The target is protein N-terminal glutamine amidohydrolase from Candidatus Melainabacteria bacterium.

Target sequence: MGTVVFFETPMNREAYNYAPFYCEENIWHLCQEADFRAYDRSVVLISNPRSTCALWHQRARRAENEPVLWDYHVIMLFKKQGWKVFDLDTLLPTPTPVVEYLRGTFGELAVPDEFRPLFRVIDADEFVKVFSSDRSHMKNPDGSWHVPPPPWPAIERNERSNLMDLIDMEKKNVGQVMDLFQLEVAFTTDF

Starting nanobody, numbered sequentially along the chain: QVQLQESGGGLVQPGGSLRLSCAASGRTFSTYAMGWFRQAPGKGREFVASIKYDGDYTDYTDSVKGRFTISRDNAKNTMYLQMNNLKPEDTATYYCARNAPKILTFTDDTVDHWGQGTQVTVSS

Backbone model:
Amino acid sequence: MGTVVFFETPMNREAYNYAPFYCEENIWHLCQEADFRAYDRSVVLISNPRSTCALWHQRARRAENEPVLWDYHVIMLFKKQGWKVFDLDTLLPTPTPVVEYLRGTFGELAVPDEFRPLFRVIDADEFVKVFSSDRSHMKNPDGSWHVPPPPWPAIERNERSNLMDLIDMEKKNVGQVMDLFQLEVAFTTDF
Amino acid sequence: QVQLQESGGGLVQPGGSLRLSCAASGRTFSTYAMGWFRQAPGKGREFVASIKYDGDYTDYTDSVKGRFTISRDNAKNTMYLQMNNLKPEDTATYYCARNAPKILTFTDDTVDHWGQGTQVTVSS
Repeated sequence: MGTVVFFETPMNREAYNYAPFYCEENIWHLCQEADFRAYDRSVVLISNPRSTCALWHQRARRAENEPVLWDYHVIMLFKKQGWKVFDLDTLLPTPTPVVEYLRGTFGELAVPDEFRPLFRVIDADEFVKVFSSDRSHMKNPDGSWHVPPPPWPAIERNERSNLMDLIDMEKKNVGQVMDLFQLEVAFTTDF
Repeated sequence: QVQLQESGGGLVQPGGSLRLSCAASGRTFSTYAMGWFRQAPGKGREFVASIKYDGDYTDYTDSVKGRFTISRDNAKNTMYLQMNNLKPEDTATYYCARNAPKILTFTDDTVDHWGQGTQVTVSS
């Protein structure tokens, strides 16, 4: 490094911790990055009662115009000249303005009810404080991993993992559960 | 270690039926989405059908809708593909597939374990 230069840091996903299929841990770390700590931030867990949420423009898609079905997904919203979305698995330019993200990811097309998302919205600092996972949902009974674990330690903040409770959109918990319309209103109303 | 073993392939006349089975070793079958792919000679492997870990969602490629039915029996660690009204273009090696966690959409990149394949030949 010949000259130390202050940059406007580009907010691209390759600069941040990422482990495939560990979206909740990726976002837990992302919320704490220096690039985002100065902004209002929310963590949004995406699921539905059937655990079949359809998301478009996802890297794991089968074909260009097909959705990916997730049983749950986790993203971060942050406020920098309006609300923007950081989705570590999207093919949309990231970060994406919230309206553009919601329309690109969940479409303007009607989808059957079993594929429609619900959203648990949690203040990012609260999420960082309360989230806990022992990764048991990613282990086979013989102790082997479904997929390679992240290179960082498990986020075990208490005696009990709460991930499955947070993704259950019918269960009362921290944050607030919203549908797509409520989410758009909540993050596009000027104040 | 997970092993997936297909059976039930064979030679059948157009319009006929076959039932494929995929037996999974290990105790984790019921927590995975499972699927079938096929590969015809000289072609890439293509998605055929999938089923969610609890069986309450199924998906099919368009060319098999109405003719093929995927099912699973979690007590037996076995997935099935009932193939009716078979056509010559269904001739392929059929592979059982187990998907990575969290994703219900199947691609070659999301499958974490493949079976060895079973041949289905539909010939006049």

All structures and binding effects described here are computed predictions, not laboratory measurements.

Problem: The first step combines Y32L in CDR1 with K102I and F106V in CDR3. The binder's Y32 hydrogen-bonds to target N140 and H146, and its F106 grazes target R62. Its K102 lies against target F21, W70, Y72 and M138, with a salt bridge to E24 and hydrogen bonds to F21, D71 and Y72. Is predicted binding weaker or stronger with these substitutions?

Solution: Much stronger, and this becomes the working design. L32 rests on target H146, and the V106 backbone hydrogen-bonds to R62. I102 gives up the salt bridge but keeps the aromatic contacts and the backbone bond to D71. A nonpolar side chain may suit that aromatic patch, though no substitution can be credited alone.

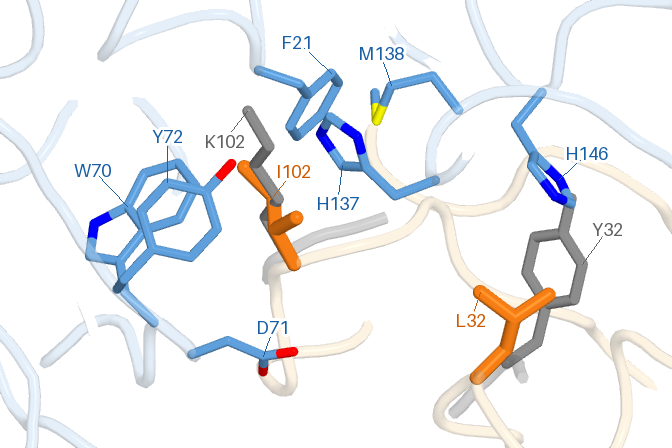
K102I and Y32L near target F21, W70, Y72 and H146, with old side chains gray, new ones orange and target residues blue. The close-ups each come from a single predicted structure, whose polar contacts are dashed; a bond that most other predictions lack is treated as absent in the text.

Problem: The binder's Y53, in CDR2, only brushes target R50, S51 and D71. What happens to predicted binding with Y53F?

Solution: It gets much weaker, with no reliable pose, so Y53 stays. Only a hydroxyl is removed. It may suit these polar neighbors, but such light contacts do not explain so large a loss.

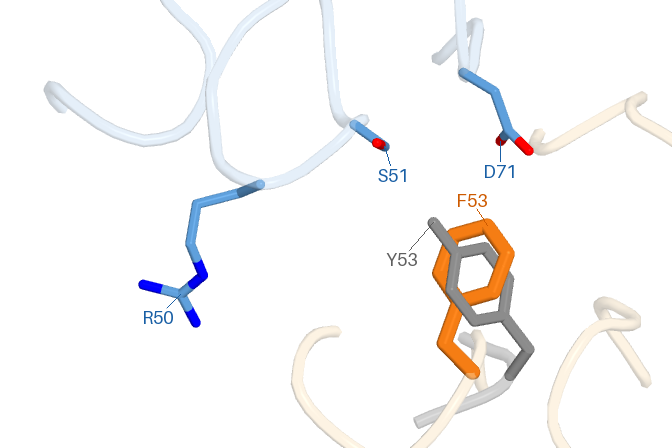
Y53F overlaid on the working design's pose, near target R50, S51 and D71.

Problem: The binder's T105, in CDR3, sits against target V68 and hydrogen-bonds to the backbone of L69. Would swapping the working design for the T105M variant improve predicted binding?

Solution: No, it is a large setback, and the model cannot place the binder with confidence. Methionine is longer and has no hydroxyl, so it probably fits poorly against the target's backbone. T105 stays.

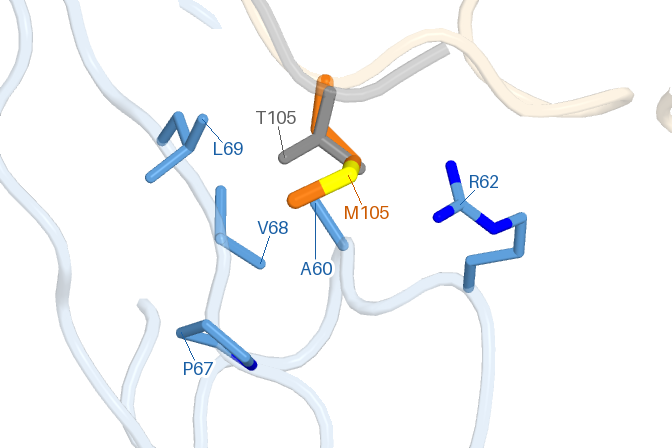
T105M overlaid on the working design's pose, near target P67, V68 and L69.

Problem: The binder's Y57, in CDR2, lies against target L69 and F115. Is it correct that the Y57F variant is predicted to outperform the working design?

Solution: Incorrect; performance is on par, and Y57 is kept. Phenylalanine touches the same residues, suggesting that the ring does the work on this hydrophobic patch and the hydroxyl adds little.

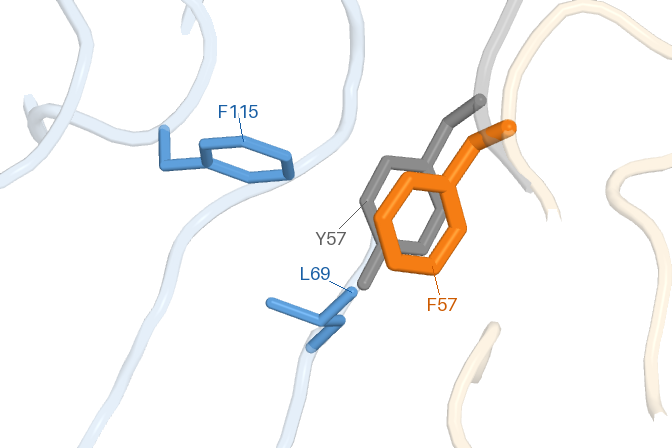
Y57F beside target L69 and F115.

Problem: This step joins Y57N with I103L and T107I in CDR3. In the binder, Y57 meets target L69 and F115, I103 meets F21, V68 and W70, and T107 meets R62. Is the combination a predicted upgrade?

Solution: No, it is a steep downgrade with no dependable pose, and it is dropped. Losing the ring at 57 is a plausible cause, but the changed branching at 103 or the lost hydroxyl at 107 could also contribute.

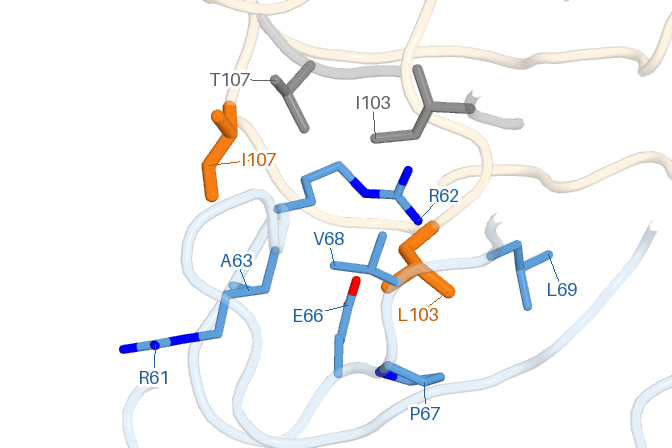
I103L and T107I overlaid on the working design's pose, near target R62, V68 and L69.

Problem: The binder's P101, in CDR3, nestles against target M138 and H146. Does P101Y weaken or strengthen modelled binding?

Solution: It weakens it greatly, leaving the pose uncertain, so P101 stays. Proline is compact and restricts the backbone. Tyrosine may both loosen the loop and crowd the site.

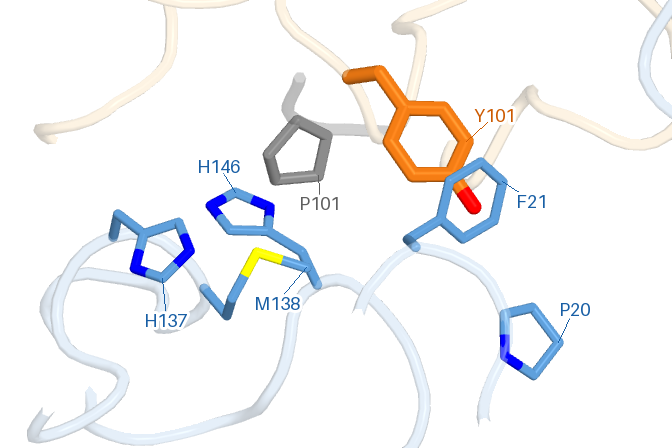
P101Y overlaid on the working design's pose, near target F21, M138 and H146.

Problem: The binder's I102 contacts target F21, W70 and Y72 and pairs its backbone with D71. Is predicted binding weaker or stronger with I102R?

Solution: Weaker, so I102 stays. Arginine keeps those contacts, reaches target M138, forms a salt bridge with D71 and hydrogen-bonds to F21 and Y72. These additions may not repay the cost of stripping water from a charged group among aromatic rings. That reading also fits the earlier gain when lysine was replaced here.

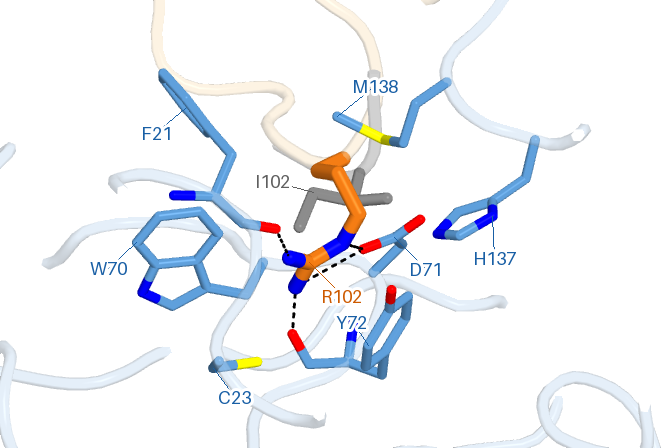
I102R among target F21, W70, D71, Y72 and M138.

Problem: In the binder, L32 rests on target H146, Y53 skims R50, S51 and D71, and the V106 backbone bonds to R62. What happens to predicted binding with L32S, Y53F and V106A together?

Solution: It falls sharply, no trustworthy pose emerges, and the set is discarded. Y53F alone already causes a large predicted loss, so this step says little about the smaller side chains at 32 and 106.

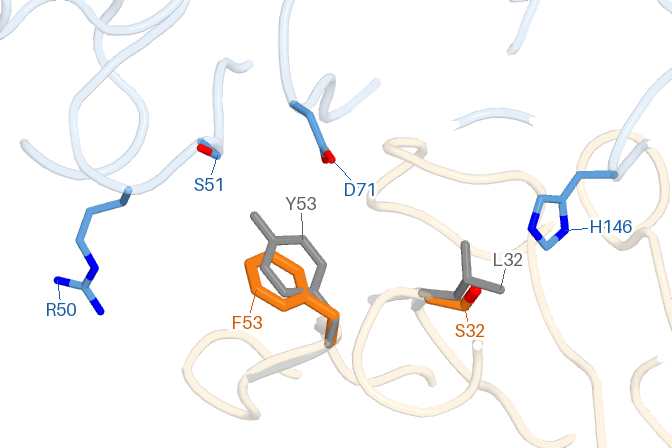
Y53F and L32S overlaid on the working design's pose, near target R50, S51, D71 and H146.

Problem: In the binder's CDR1, R27 grazes target P141 and T28 lies against P141 and H146. In CDR2, D59 forms a salt bridge with target R62. Would switching to the variant with R27I, T28E and D59S improve predicted binding?

Solution: No, it is a major setback without a reliable pose, and none is kept. Serine cannot supply the negative charge that pairs with R62, a likely cost, although the CDR1 substitutions may share the blame.

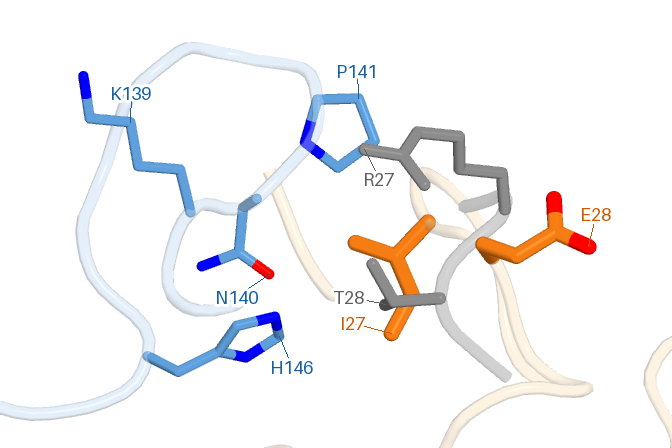
T28E and R27I overlaid on the working design's pose, near target N140, P141 and H146.

Problem: The binder's L104, in CDR3, fits against target T52, L69 and D71 and pairs its backbone with L69. Is it correct that the L104F variant is predicted to outperform the working design?

Solution: Incorrect; it underperforms badly and cannot be placed confidently. Both side chains are hydrophobic, so shape is the likelier issue: a broad, rigid ring may push the paired backbones apart. L104 stays.

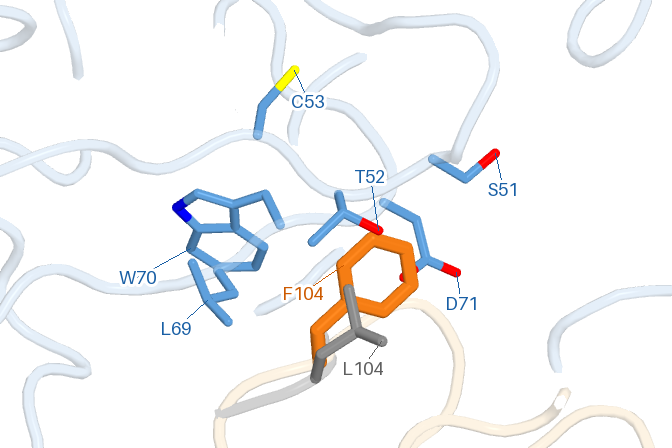
L104F overlaid on the working design's pose, near target T52, L69 and D71.

Problem: This step combines Y57V, P101I and I103K. The binder's Y57 touches target L69 and F115, P101 touches M138 and H146, and I103 touches F21, V68 and W70. Is this a predicted upgrade?

Solution: No, it is a large downgrade with an unresolved pose, and it is set aside. It removes a ring, frees the proline's backbone and puts a charge on a hydrophobic surface. Any of these could be responsible.

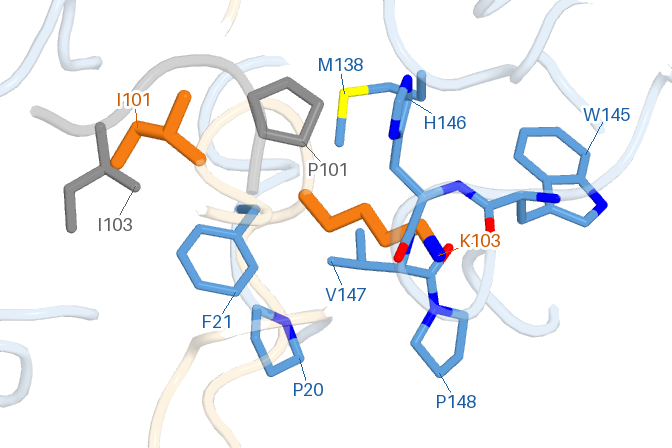
I103K and P101I overlaid on the working design's pose, near target F21, M138 and H146.

Problem: The binder's D112, in CDR3, hydrogen-bonds to target H146. Does D112S weaken or strengthen modelled binding?

Solution: It strengthens it, and S112 joins the working design. Serine loses the bond and only brushes target H146 and V147, while the binder's T28 gains contact with N140. A small neutral residue may sit more easily at this edge, but the contacts do not clearly explain the gain.

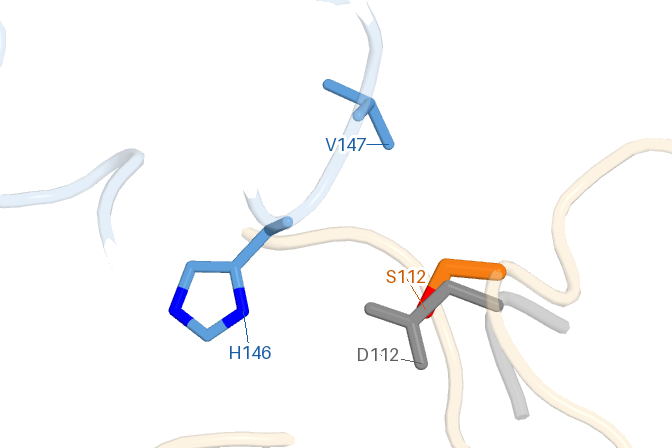
D112S beside target H146 and V147.

Problem: The binder's T107 leans on target R62. Is predicted binding weaker or stronger with T107Y?

Solution: Far weaker, with no convincing pose, so T107 stays. Aromatic rings can stack on arginine, but there may be too little room here, where the binder's F47, D59 and V106 also meet R62.

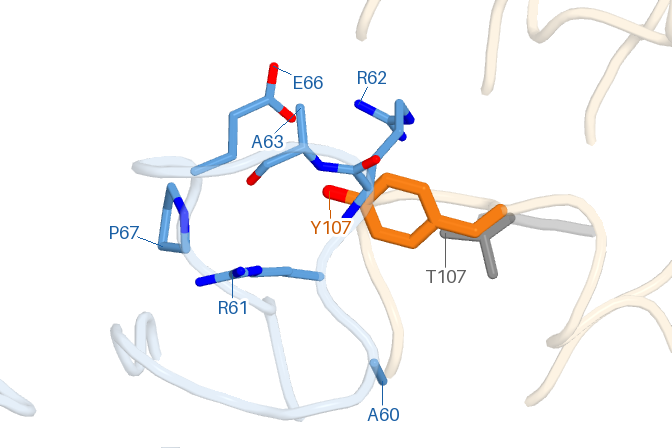
T107Y overlaid on the working design's pose, near target R61, R62 and P67.

Problem: The binder's V106 hydrogen-bonds to target R62 through its backbone. What happens to predicted binding with V106T?

Solution: It gets much weaker and the pose becomes uncertain, so V106 stays. Threonine is similar in shape and could make the same backbone bond, so the contacts offer no explanation. A nonpolar side chain may help the loop hold its shape.

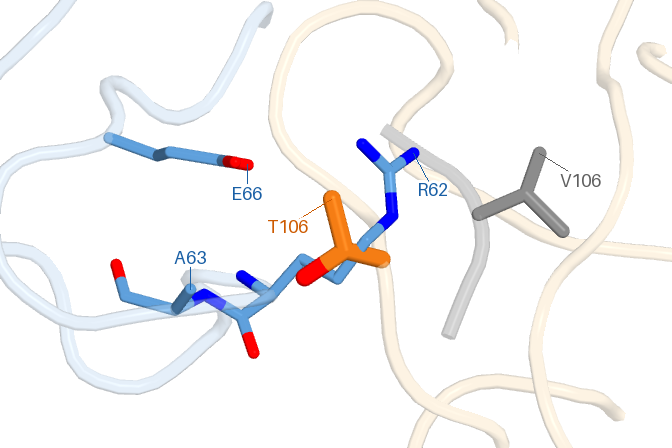
V106T overlaid on the working design's pose, near target R62, A63 and E66.

Problem: The binder's Y53 lightly touches target R50, S51 and D71. Would swapping the working design for the Y53W variant improve predicted binding?

Solution: No, it is a lateral change, and Y53 is kept. Tryptophan settles against target D71, while the binder's K52 trades its hydrogen bond to T52 for simple contact. Tyrosine and tryptophan both carry a polar group that phenylalanine lacks, which may be why they fare better here.

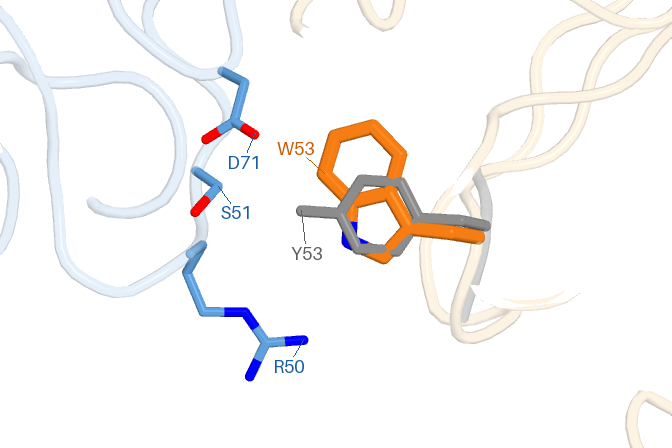
Y53W beside target R50, S51 and D71.

Problem: The binder's R27 makes only glancing contact with target P141. Is it correct that the R27M variant is predicted to outperform the working design?

Solution: Correct; it does, and M27 is carried forward. Methionine just reaches target N140 and P141, while the binder's T28 loses contact with N140, P141 and H146. Shedding an unpaired charge or shifting CDR1 might help, but the contacts do not account for the improvement.

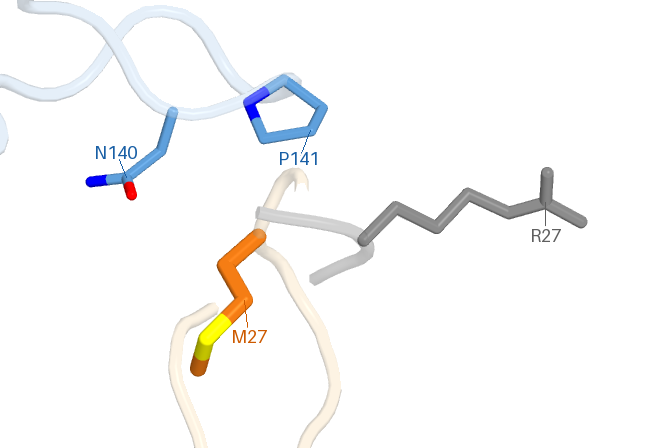
R27M beside target N140 and P141.

The best design overall carries R27M, Y32L, K102I, F106V and D112S. It has a confidently modelled interface and is predicted to bind far better than the starting nanobody.

Its sequence: QVQLQESGGGLVQPGGSLRLSCAASGMTFSTLAMGWFRQAPGKGREFVASIKYDGDYTDYTDSVKGRFTISRDNAKNTMYLQMNNLKPEDTATYYCARNAPIILTVTDDTVSHWGQGTQVTVSS

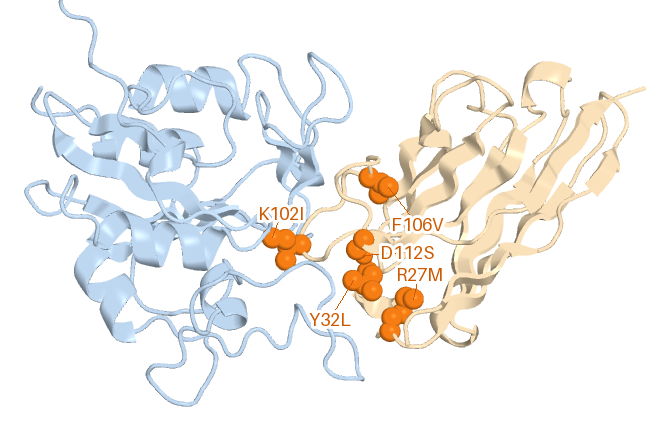
The whole final complex, with the target pale blue, the binder pale orange and side chains that differ from the start as orange spheres.

The predictions favor a binder whose CDR3 pairs its backbone with target L69 and D71 and covers F21, V68, W70 and Y72 with aliphatic side chains. That means isoleucine at binder positions 102 and 103 and leucine at 104, flanked by proline at 101 and threonine at 105. Around target R62, they favor keeping valine at 106, threonine at 107 and the D59 salt bridge, although D59 is never tested alone.

In CDR2, the predictions favor an aromatic ring at 57 against target L69 and F115, and tyrosine or tryptophan at 53. Near target N140 and H146, which the binder's R98 hydrogen-bonds, they favor neutral residues at 27 and 112. They disfavor larger side chains at 101, 104, 105 and 107, a positive charge at 102, and even the small polarity changes of Y53F and V106T.